The starting design was a 69-residue minibinder that laid two helices and their connecting loop against the β-strands of a PilZ domain-containing protein.

Target sequence: MSKHKERRYYPRTKVKLPVVRMAGDDLVDGEIEDLSLGGAFIRCSAMPNGKDNFHMVISARGRLISITGEMAWKDVHKFNNKATFRGMGVRFSQILLGDRQFLRDVIAEHHKNKFIAWLPGRRKAHPKD

Starting binder: DEEERRRRREEELEREIRRLFRSYPRNLDRVLRIFERRGVGGISPEELREALGRIYTLLLEEARRRYRQ

Co-folded model of the target and the binder:
Amino acid sequence: MSKHKERRYYPRTKVKLPVVRMAGDDLVDGEIEDLSLGGAFIRCSAMPNGKDNFHMVISARGRLISITGEMAWKDVHKFNNKATFRGMGVRFSQILLGDRQFLRDVIAEHHKNKFIAWLPGRRKAHPKD
Amino acid sequence: DEEERRRRREEELEREIRRLFRSYPRNLDRVLRIFERRGVGGISPEELREALGRIYTLLLEEARRRYRQ
């Protein structure tokens, strides 16, 4: 049973986009590994401090997207009684209209690129909702 | 008690805005370096200042919305 089953009516797109997470002086670099209009998974090495919203600047197609988000779940790897934070699922809580429109364009472009890769006879697993 | 929770959220947002404002000059160069290490070229300091300014706008709008309730 995957907790992603009820994730959203926003489709998820696999990407590799640089991101900086910010909360005051706390800057953490990371990488977006999947992306939707409502959220993302960020691979990064540090948990947000506290339970409050944080801010993100995402670099995509030569432009920056500014988003307020919050951690929805965490990816922790446990080994020999040690726990290592590896990343997190993020729910987007605020985004200005221009950035939201650009985010939609970024997601659409990635779908277009995946469709082109499918056409040259390449076989891939079908996306599941 | 609901008004008290709303006041606490507003105060928290104001503190976050002040933190970002105090950190803005120091964070600009750090964020540019992070993107450069990731191979992202062509981001100007002006573009980054604008992106950080949009974050400040988001914080202000959230504070205003919550305060009106």
């Amino acid at each position: 049973m995957s907790k992603h089953k009820e994730r959203r009516y926003y489709p998820r797109t696999k990407v590799k986009l640089p991101v900086v997470r910010m909360a005051g002086d706390d800057l953490v670099d990371g990488e977006i590994e999947d992306l939707s209009l409502g959220g993302a998974f960020i691979r990064c090495s540090a948990m947000p401090n506290g339970k409050d919203n944080f801010h993100m600047v995402i670099s995509a197609r030569g432009r920056l997207i500014s988003i307020t988000g919050e951690m929805a779940w965490k990816d922790v790897h446990k080994f020999n009684n040690k726990a290592t934070f590896r990343g997190m699922g993020v729910r987007f809580s605020q985004i200005l209209l221009g950035d939201r429109q650009f985010l939609r364009d970024v997601i659409a472009e990635h779908h277009k690129n995946k469709f082109i890769a499918w056409l040259p006879g390449r076989r891939k697993a079908h996306p599941k909702d | 008690d609901e008004e008290e929770r709303r006041r606490r959220r507003e105060e928290e947002l104001e503190r976050e805005i002040r933190r970002l404002f105090r950190s803005y000059p120091r964070n600009l160069d750090r964020v540019l370096r992070i993107f450069e290490r990731r191979g992202v070229g062509g981001i100007s300091p002006e573009e980054l200042r604008e992106a950080l300014g949009r974050i400040y706008t988001l914080l202000l709008e959230e504070a205003r919305r919550r305060y009106r309730q």

On binder helix 1, Ser23, Arg26, Asn27 and Arg30 made polar contacts with the target loop at Gly24 and Asp25, while Arg37 and Arg38 paired with target Asp29. Binder Phe35 sat among target Pro18, Val20, Val57, Ser59 and Leu64. Helix 2 ran past target Leu64, Ser66 and His55, with binder Arg54 and Leu58 reaching target Leu96. All structures and effects described here came from computational prediction and assessment of the interface, and none was measured.

## Variant 1

Ile43→Gly was predicted to bind more weakly than the starting design, which remained the template. Ile43, in the binder's loop, had rested against target Leu64, and the variant could not be placed reliably. Glycine may have both removed that packing and made the loop too flexible.

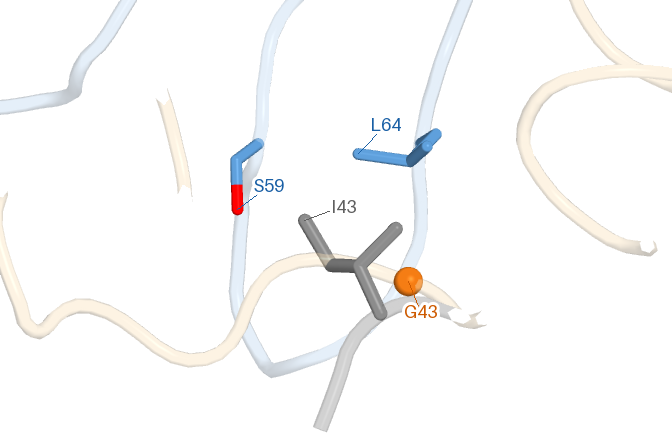
Ile43→Gly near target Ser59 and Leu64, with the old side chain gray, the new residue orange and target residues blue. In every panel, a dashed line is a polar contact in that particular model; the text goes by what most predictions agree on, which may be fewer bonds.

## Variant 2

With Ile34→Trp, the modelled interface deteriorated sharply. The helix 1 isoleucine had lain against target Val20 and Asp29. No dependable pose emerged with tryptophan, whose indole ring was possibly too large for the space between helix and strands.

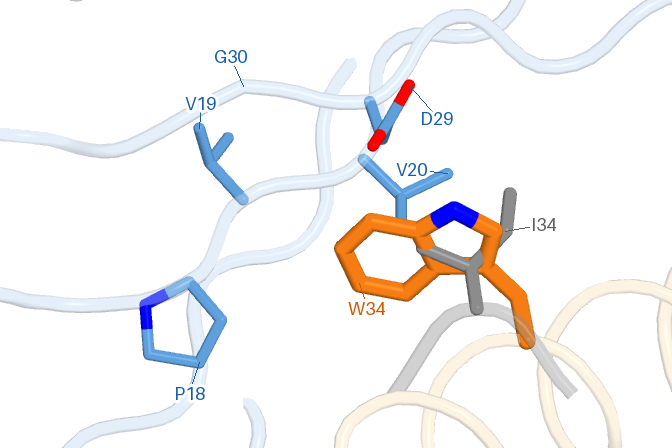
Ile34→Trp beside target Pro18, Val20 and Asp29.

## Variant 3

Leu58→Gln was computed to be unfavorable. From helix 2, the leucine had contacted target Ile67, Gln94, Ile95 and Leu96. A polar amide probably suited this largely nonpolar patch less well, although the variant's placement was too uncertain to show it.

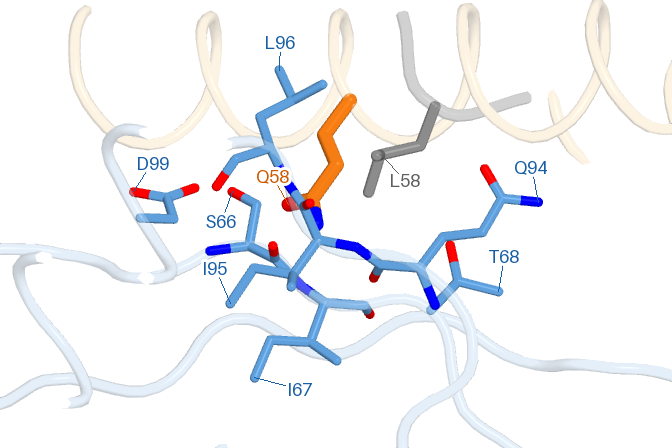
Leu58→Gln, laid onto the template's pose, with target Ile67, Gln94, Ile95 and Leu96.

## Variant 4

Leu59→Met improved the modelled interface and was carried into the template. Both side chains packed against target His55, so no new partner explained the gain. Unbranched, flexible methionine may have fitted the imidazole ring more closely.

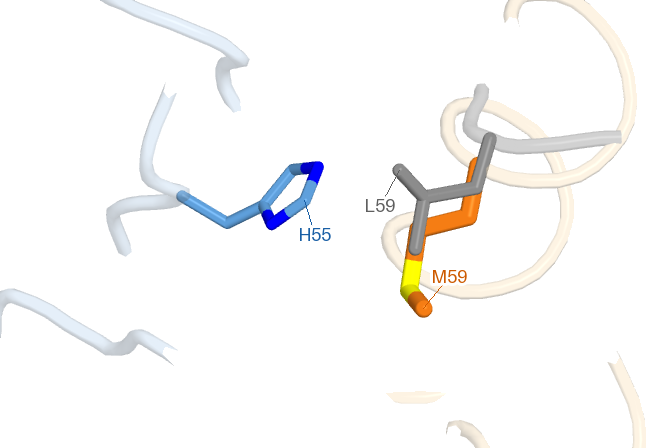
Leu59→Met next to target His55.

## Variant 5

Arg54→Tyr was predicted to bind far more weakly. The arginine had formed a salt bridge with target Asp99, hydrogen-bonded to the backbone of target Leu64 and leaned on target Leu96. Tyrosine offers a rigid, neutral ring in place of that long, charged chain, which may be why the variant found no convincing pose.

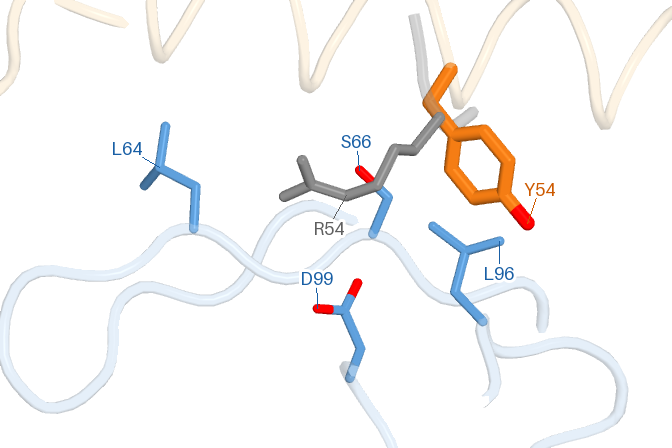
Arg54→Tyr among target Leu64, Ser66, Leu96 and Asp99.

## Variant 6

Arg30→Lys left predicted binding about the same, and the template kept arginine. Lysine preserved the packing against target Leu27 but lost the hydrogen bond to the backbone of target Asp25. That bond therefore appeared to contribute little in this setting.

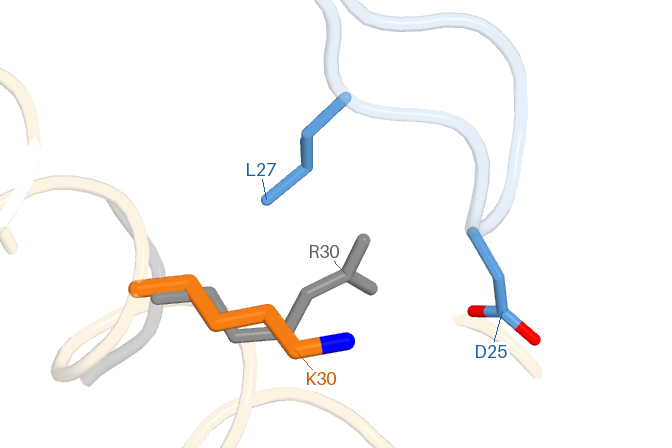
Arg30→Lys beside target Asp25 and Leu27.

## Variant 7

Glu62→Gln was predicted to bind more tightly and joined Met59 in the template. The helix 2 glutamate had only grazed target Asn53 and Gln94, whereas glutamine hydrogen-bonded to target His55. A neutral amide can both donate and accept hydrogen bonds, which plausibly suited this site.

Shifts elsewhere may also have contributed. Binder Arg19 gained a salt bridge to target Asp25 and binder Phe35 reached target Ile58, while binder Ile43 and Ala51 lost their packing against target Leu64.

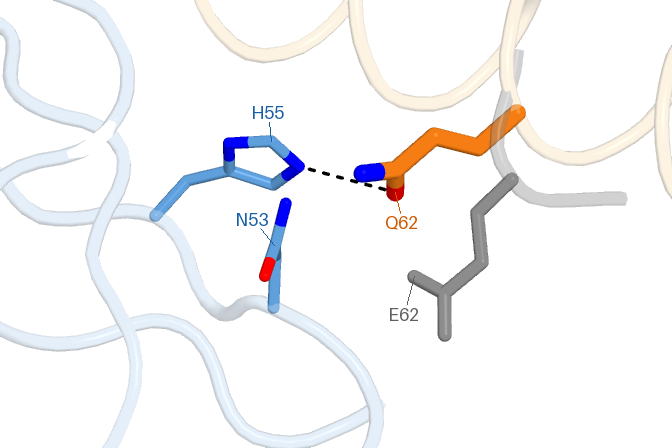
Glu62→Gln with target Asn53 and His55, the earlier binder laid onto the new pose.

## Variant 8

Leu58→Ala was computed to be roughly neutral and was not adopted. In this template the leucine packed against target His55 rather than its original patch, and alanine merely brushed target His55 and Thr68. New contacts from binder Ile55, Met59 and Gln62 to target Val57, Met22 and Asp52, respectively, may have offset the smaller side chain.

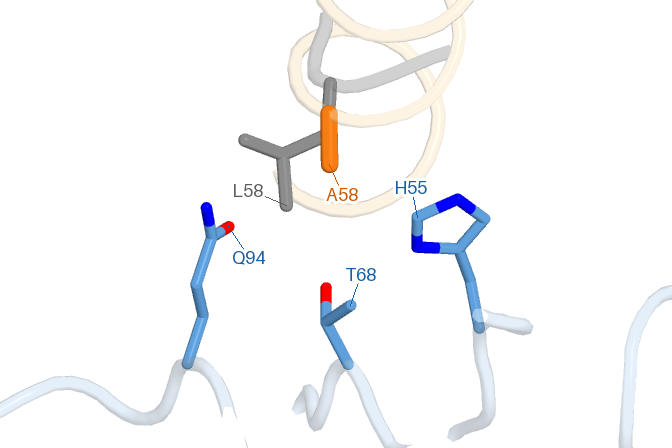
Leu58→Ala near target His55, Thr68 and Gln94.

## Variant 9

Ile43→Val + Glu47→Asp + Leu52→Gln made the modelled interface deteriorate greatly. Binder Glu47 had packed against target Leu64 and hydrogen-bonded to its backbone, while binder Ile43 and Leu52 had scarcely met the target. Shortening the acid or making position 52 polar could have unsettled helix 2, but the pose was unreliable and no single mutation could be blamed.

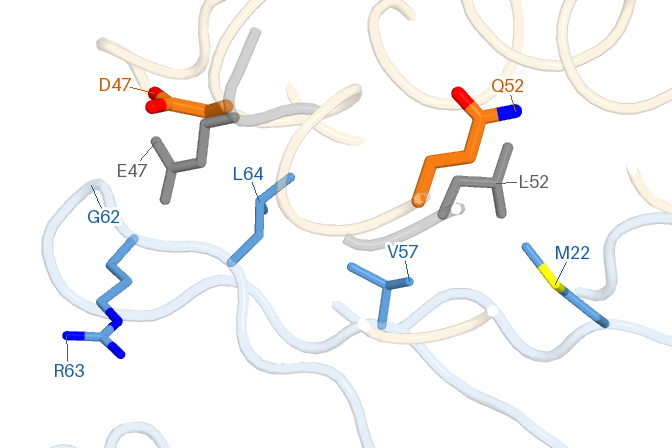
Glu47→Asp + Leu52→Gln with target Met22, Val57, Arg63 and Leu64.

## Variant 10

Predicted binding weakened with Phe35→Leu. The helix 1 ring had spanned target Pro18, Val20, Val57, Ile58, Ser59 and Leu64, of which leucine retained only Val20. The salt bridge to target Asp25 also passed from binder Arg19 to Arg26. Hydrophobicity alone seemed insufficient here without the breadth of the phenyl ring.

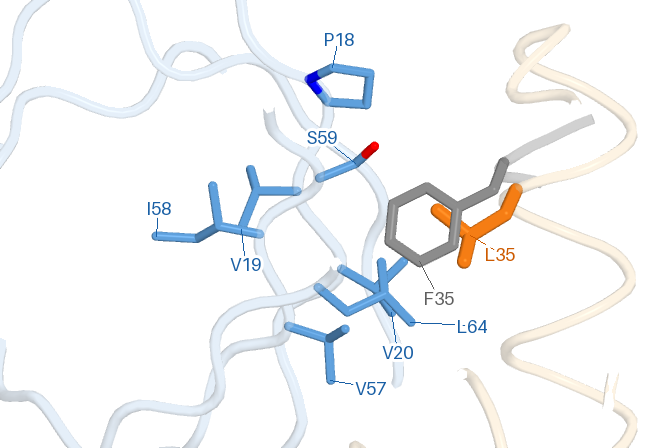
Phe35→Leu among target Pro18, Val20, Val57, Ser59 and Leu64.

## Variant 11

Arg30→Lys + Phe35→Glu + Leu52→Met was computed to be highly unfavorable, with no trustworthy pose. Putting a carboxylate on the mostly nonpolar patch beneath binder Phe35 was a likely cause, though it was not isolated. Lysine at binder position 30 had been tolerated earlier, but the arginine now also paired with target Asp26. Binder Leu52 had made only glancing contact.

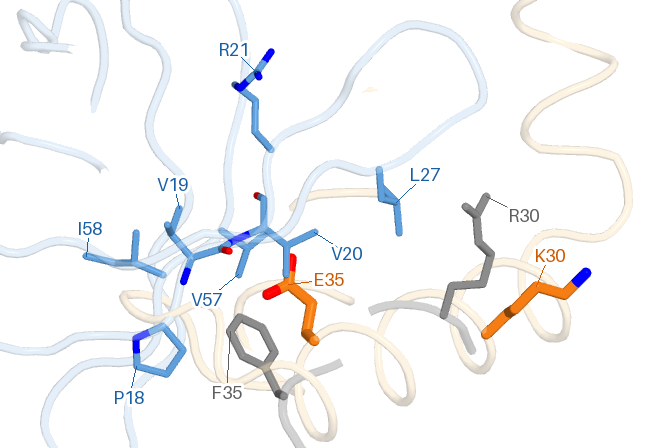
Phe35→Glu + Arg30→Lys, laid onto the template's pose, with target Pro18, Val20, Leu27 and Val57.

## Variant 12

Ile55→Tyr + Tyr56→Val + Met59→Tyr was predicted to bind much more weakly. The original helix 2 residues had together covered target Met22, His55, Met56 and Ser66. New rings might have crowded target His55, and valine might have fallen short of target Met22. The variant's position was too uncertain to distinguish these possibilities.

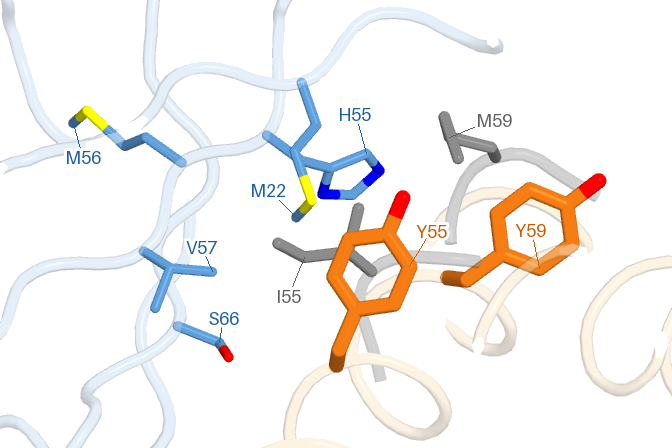
Ile55→Tyr + Met59→Tyr near target Met22, His55, Met56 and Ser66.

## Variant 13

The modelled interface deteriorated with Ile55→Leu. Leucine kept the contacts with target His55, Met56 and Ser66 and added target Met22, so its own contacts did not explain the result. Its different branching may have shifted the binder, since Asn27 and Val31 on helix 1 lost their packing against target Leu27.

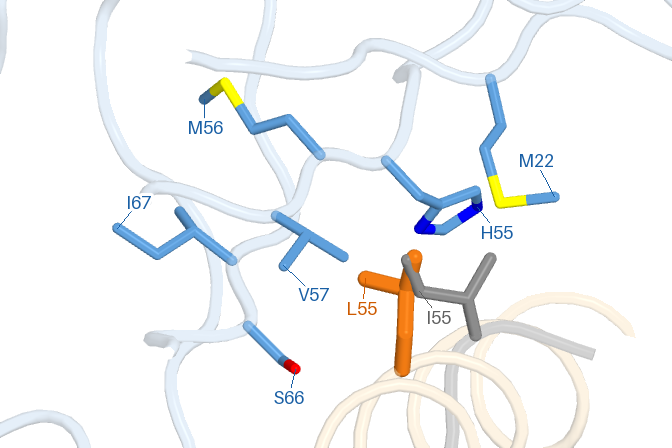
Ile55→Leu among target Met22, His55, Met56 and Ser66.

## Variant 14

Arg38→Ala + Glu50→Arg + Ile55→Val was computed to be favorable, and all three mutations entered the template. On helix 1, Ala38 still touched target Pro18 but gave up the salt bridge to target Asp29. On helix 2, Glu50 had lacked a steady partner, whereas Arg50 hydrogen-bonded to the backbone of target Leu64, despite lying near the like charge of target Arg63.

The smaller binder Val55 kept target His55 and exchanged target Met56 and Ser66 for Met22. Binder Arg26 and Asn27 also gained polar contacts with target Asp25, while binder Arg30 lost its hydrogen bond there. The helices may have settled into a better fit, but the gain belonged to the combination.

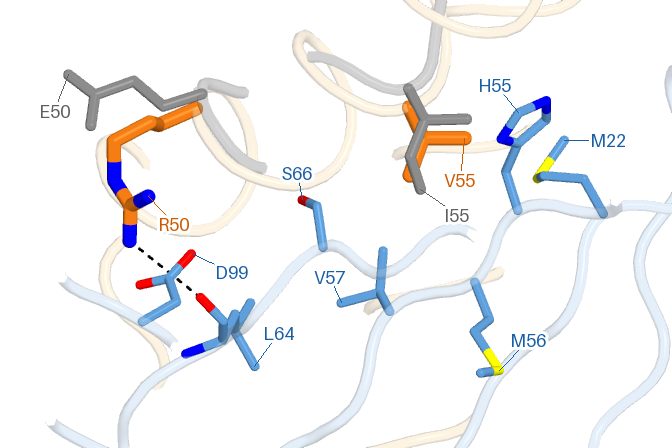
Ile55→Val + Glu50→Arg with target Met22, His55, Leu64 and Ser66.

## Variant 15

Arg30→Lys + Ile43→Val + Leu48→Met was predicted to bind more weakly. Lysine traded the salt bridge with target Asp26 for a hydrogen bond to the backbone of target Leu27. Binder positions 43 and 48 met target Leu64 much as before, while binder Glu47 lost its packing against target Arg63. The missing charge pair may have mattered, although the mutations' effects were not separated.

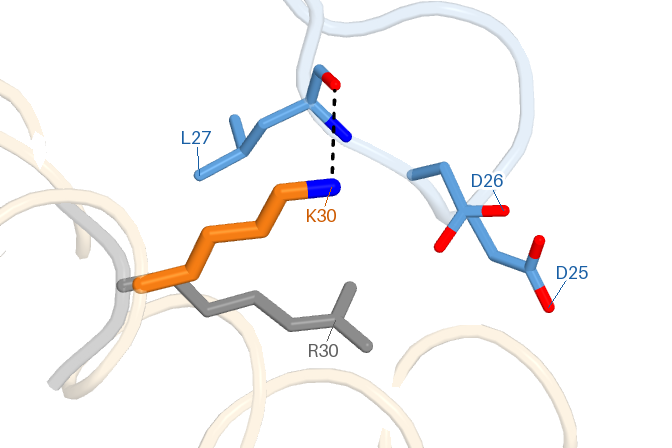
Arg30→Lys beside target Asp25, Asp26 and Leu27.

## Variant 16

Phe35→His caused a large deterioration in the modelled interface. Histidine kept target Pro18 and Ser59 but lost target Val20, Val57, Ile58 and Leu64. A smaller, more polar ring was apparently a poor match for these aliphatic residues, despite being aromatic.

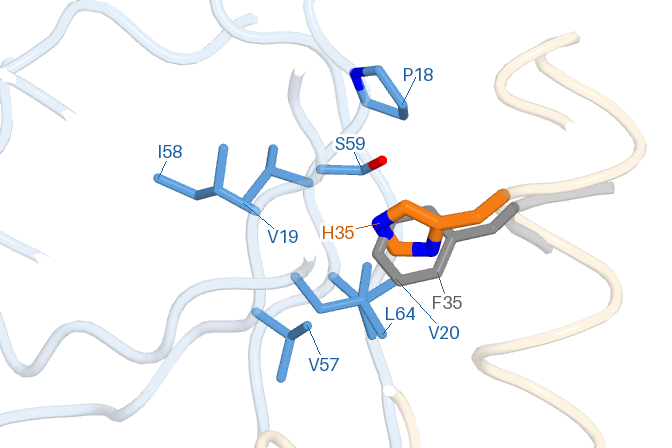
Phe35→His among target Pro18, Val20, Val57, Ser59 and Leu64.

## Variant 17

Arg19→Gln + Ile34→Met + Leu58→Phe was computed to be strongly unfavorable. Binder Gln19 had no lasting contact with target Asp25, and binder Arg26 and Asn27 lost their polar bonds to it too. Binder Met34 left target Asp29 for Pro18 and Val19 while keeping Val20, and binder Phe58 added target Ser66. The new packing seemingly did not compensate for releasing the acidic loop, whichever mutation was responsible.

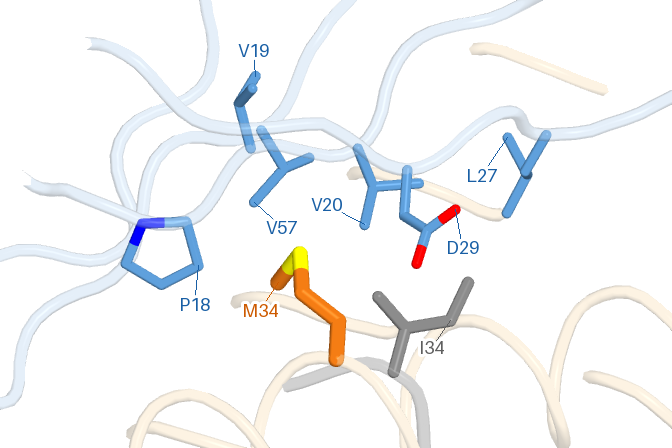
Ile34→Met near target Pro18, Val19, Val20 and Asp29.

## Variant 18

Far weaker binding was predicted for Arg26→Lys + Phe35→Tyr + Arg54→Ala, which gave no well-defined pose. Binder Arg26 had held target Asp25 through both side chain and backbone, and binder Arg54 had lain against target Ser66 and Leu96. Altering these contacts, or adding a hydroxyl to the ring over target Val20 and Val57, could each have contributed.

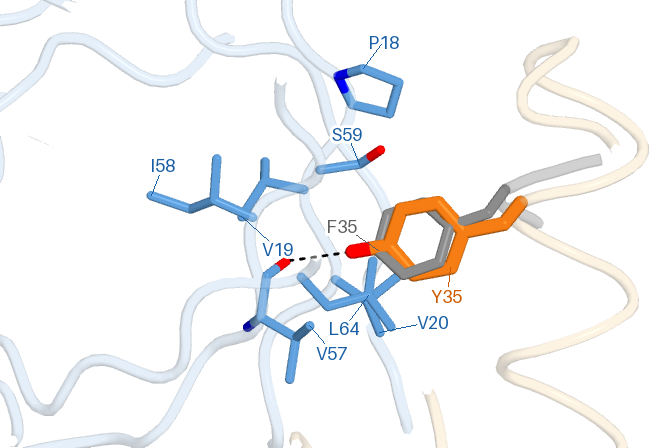
Phe35→Tyr among target Pro18, Val20, Val57, Ser59 and Leu64.

## The resulting design

Variant 14 was the best design, carrying Arg38→Ala + Glu50→Arg + Ile55→Val + Leu59→Met + Glu62→Gln. Its interface was modelled with confidence, and it was predicted to bind far more tightly than the starting design.

Final binder: DEEERRRRREEELEREIRRLFRSYPRNLDRVLRIFERAGVGGISPEELRRALGRVYTLMLEQARRRYRQ

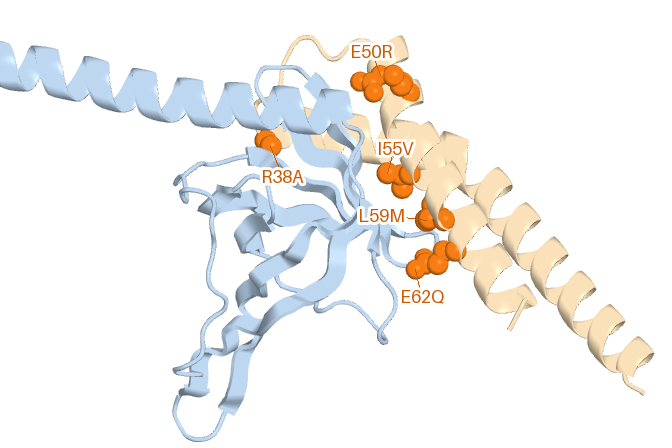
The whole final complex, with the target pale blue, the binder pale orange and side chains that differ from the start as orange spheres.

## What the target wants from a binder

On binder helix 1, the predictions favored phenylalanine at position 35, spread over the patch around target Val20 and Val57. Leucine and histidine covered less of it, and combinations containing glutamate or tyrosine there fared poorly. Beside it, isoleucine was preferred to bulky tryptophan at 34. The best model held the target's acidic Asp25 and Asp26 loop with basic and polar binder residues, namely Arg19, Arg26, Asn27 and Arg30.

On helix 2, the predictions favored surrounding target His55 with methionine at 59, a neutral amide at 62 and a β-branched residue at 55, although valine there was tested only alongside Ala38 and Arg50. Binder Glu47, Leu48, Arg50 and Ala51 lined the strand at target Leu64, and arginine was preferred at 54. Position 58 tolerated alanine in a later template but not glutamine in the first. The models also argued against glycine at loop position 43, tyrosine at 54 and, less directly, added aromatic bulk around target His55.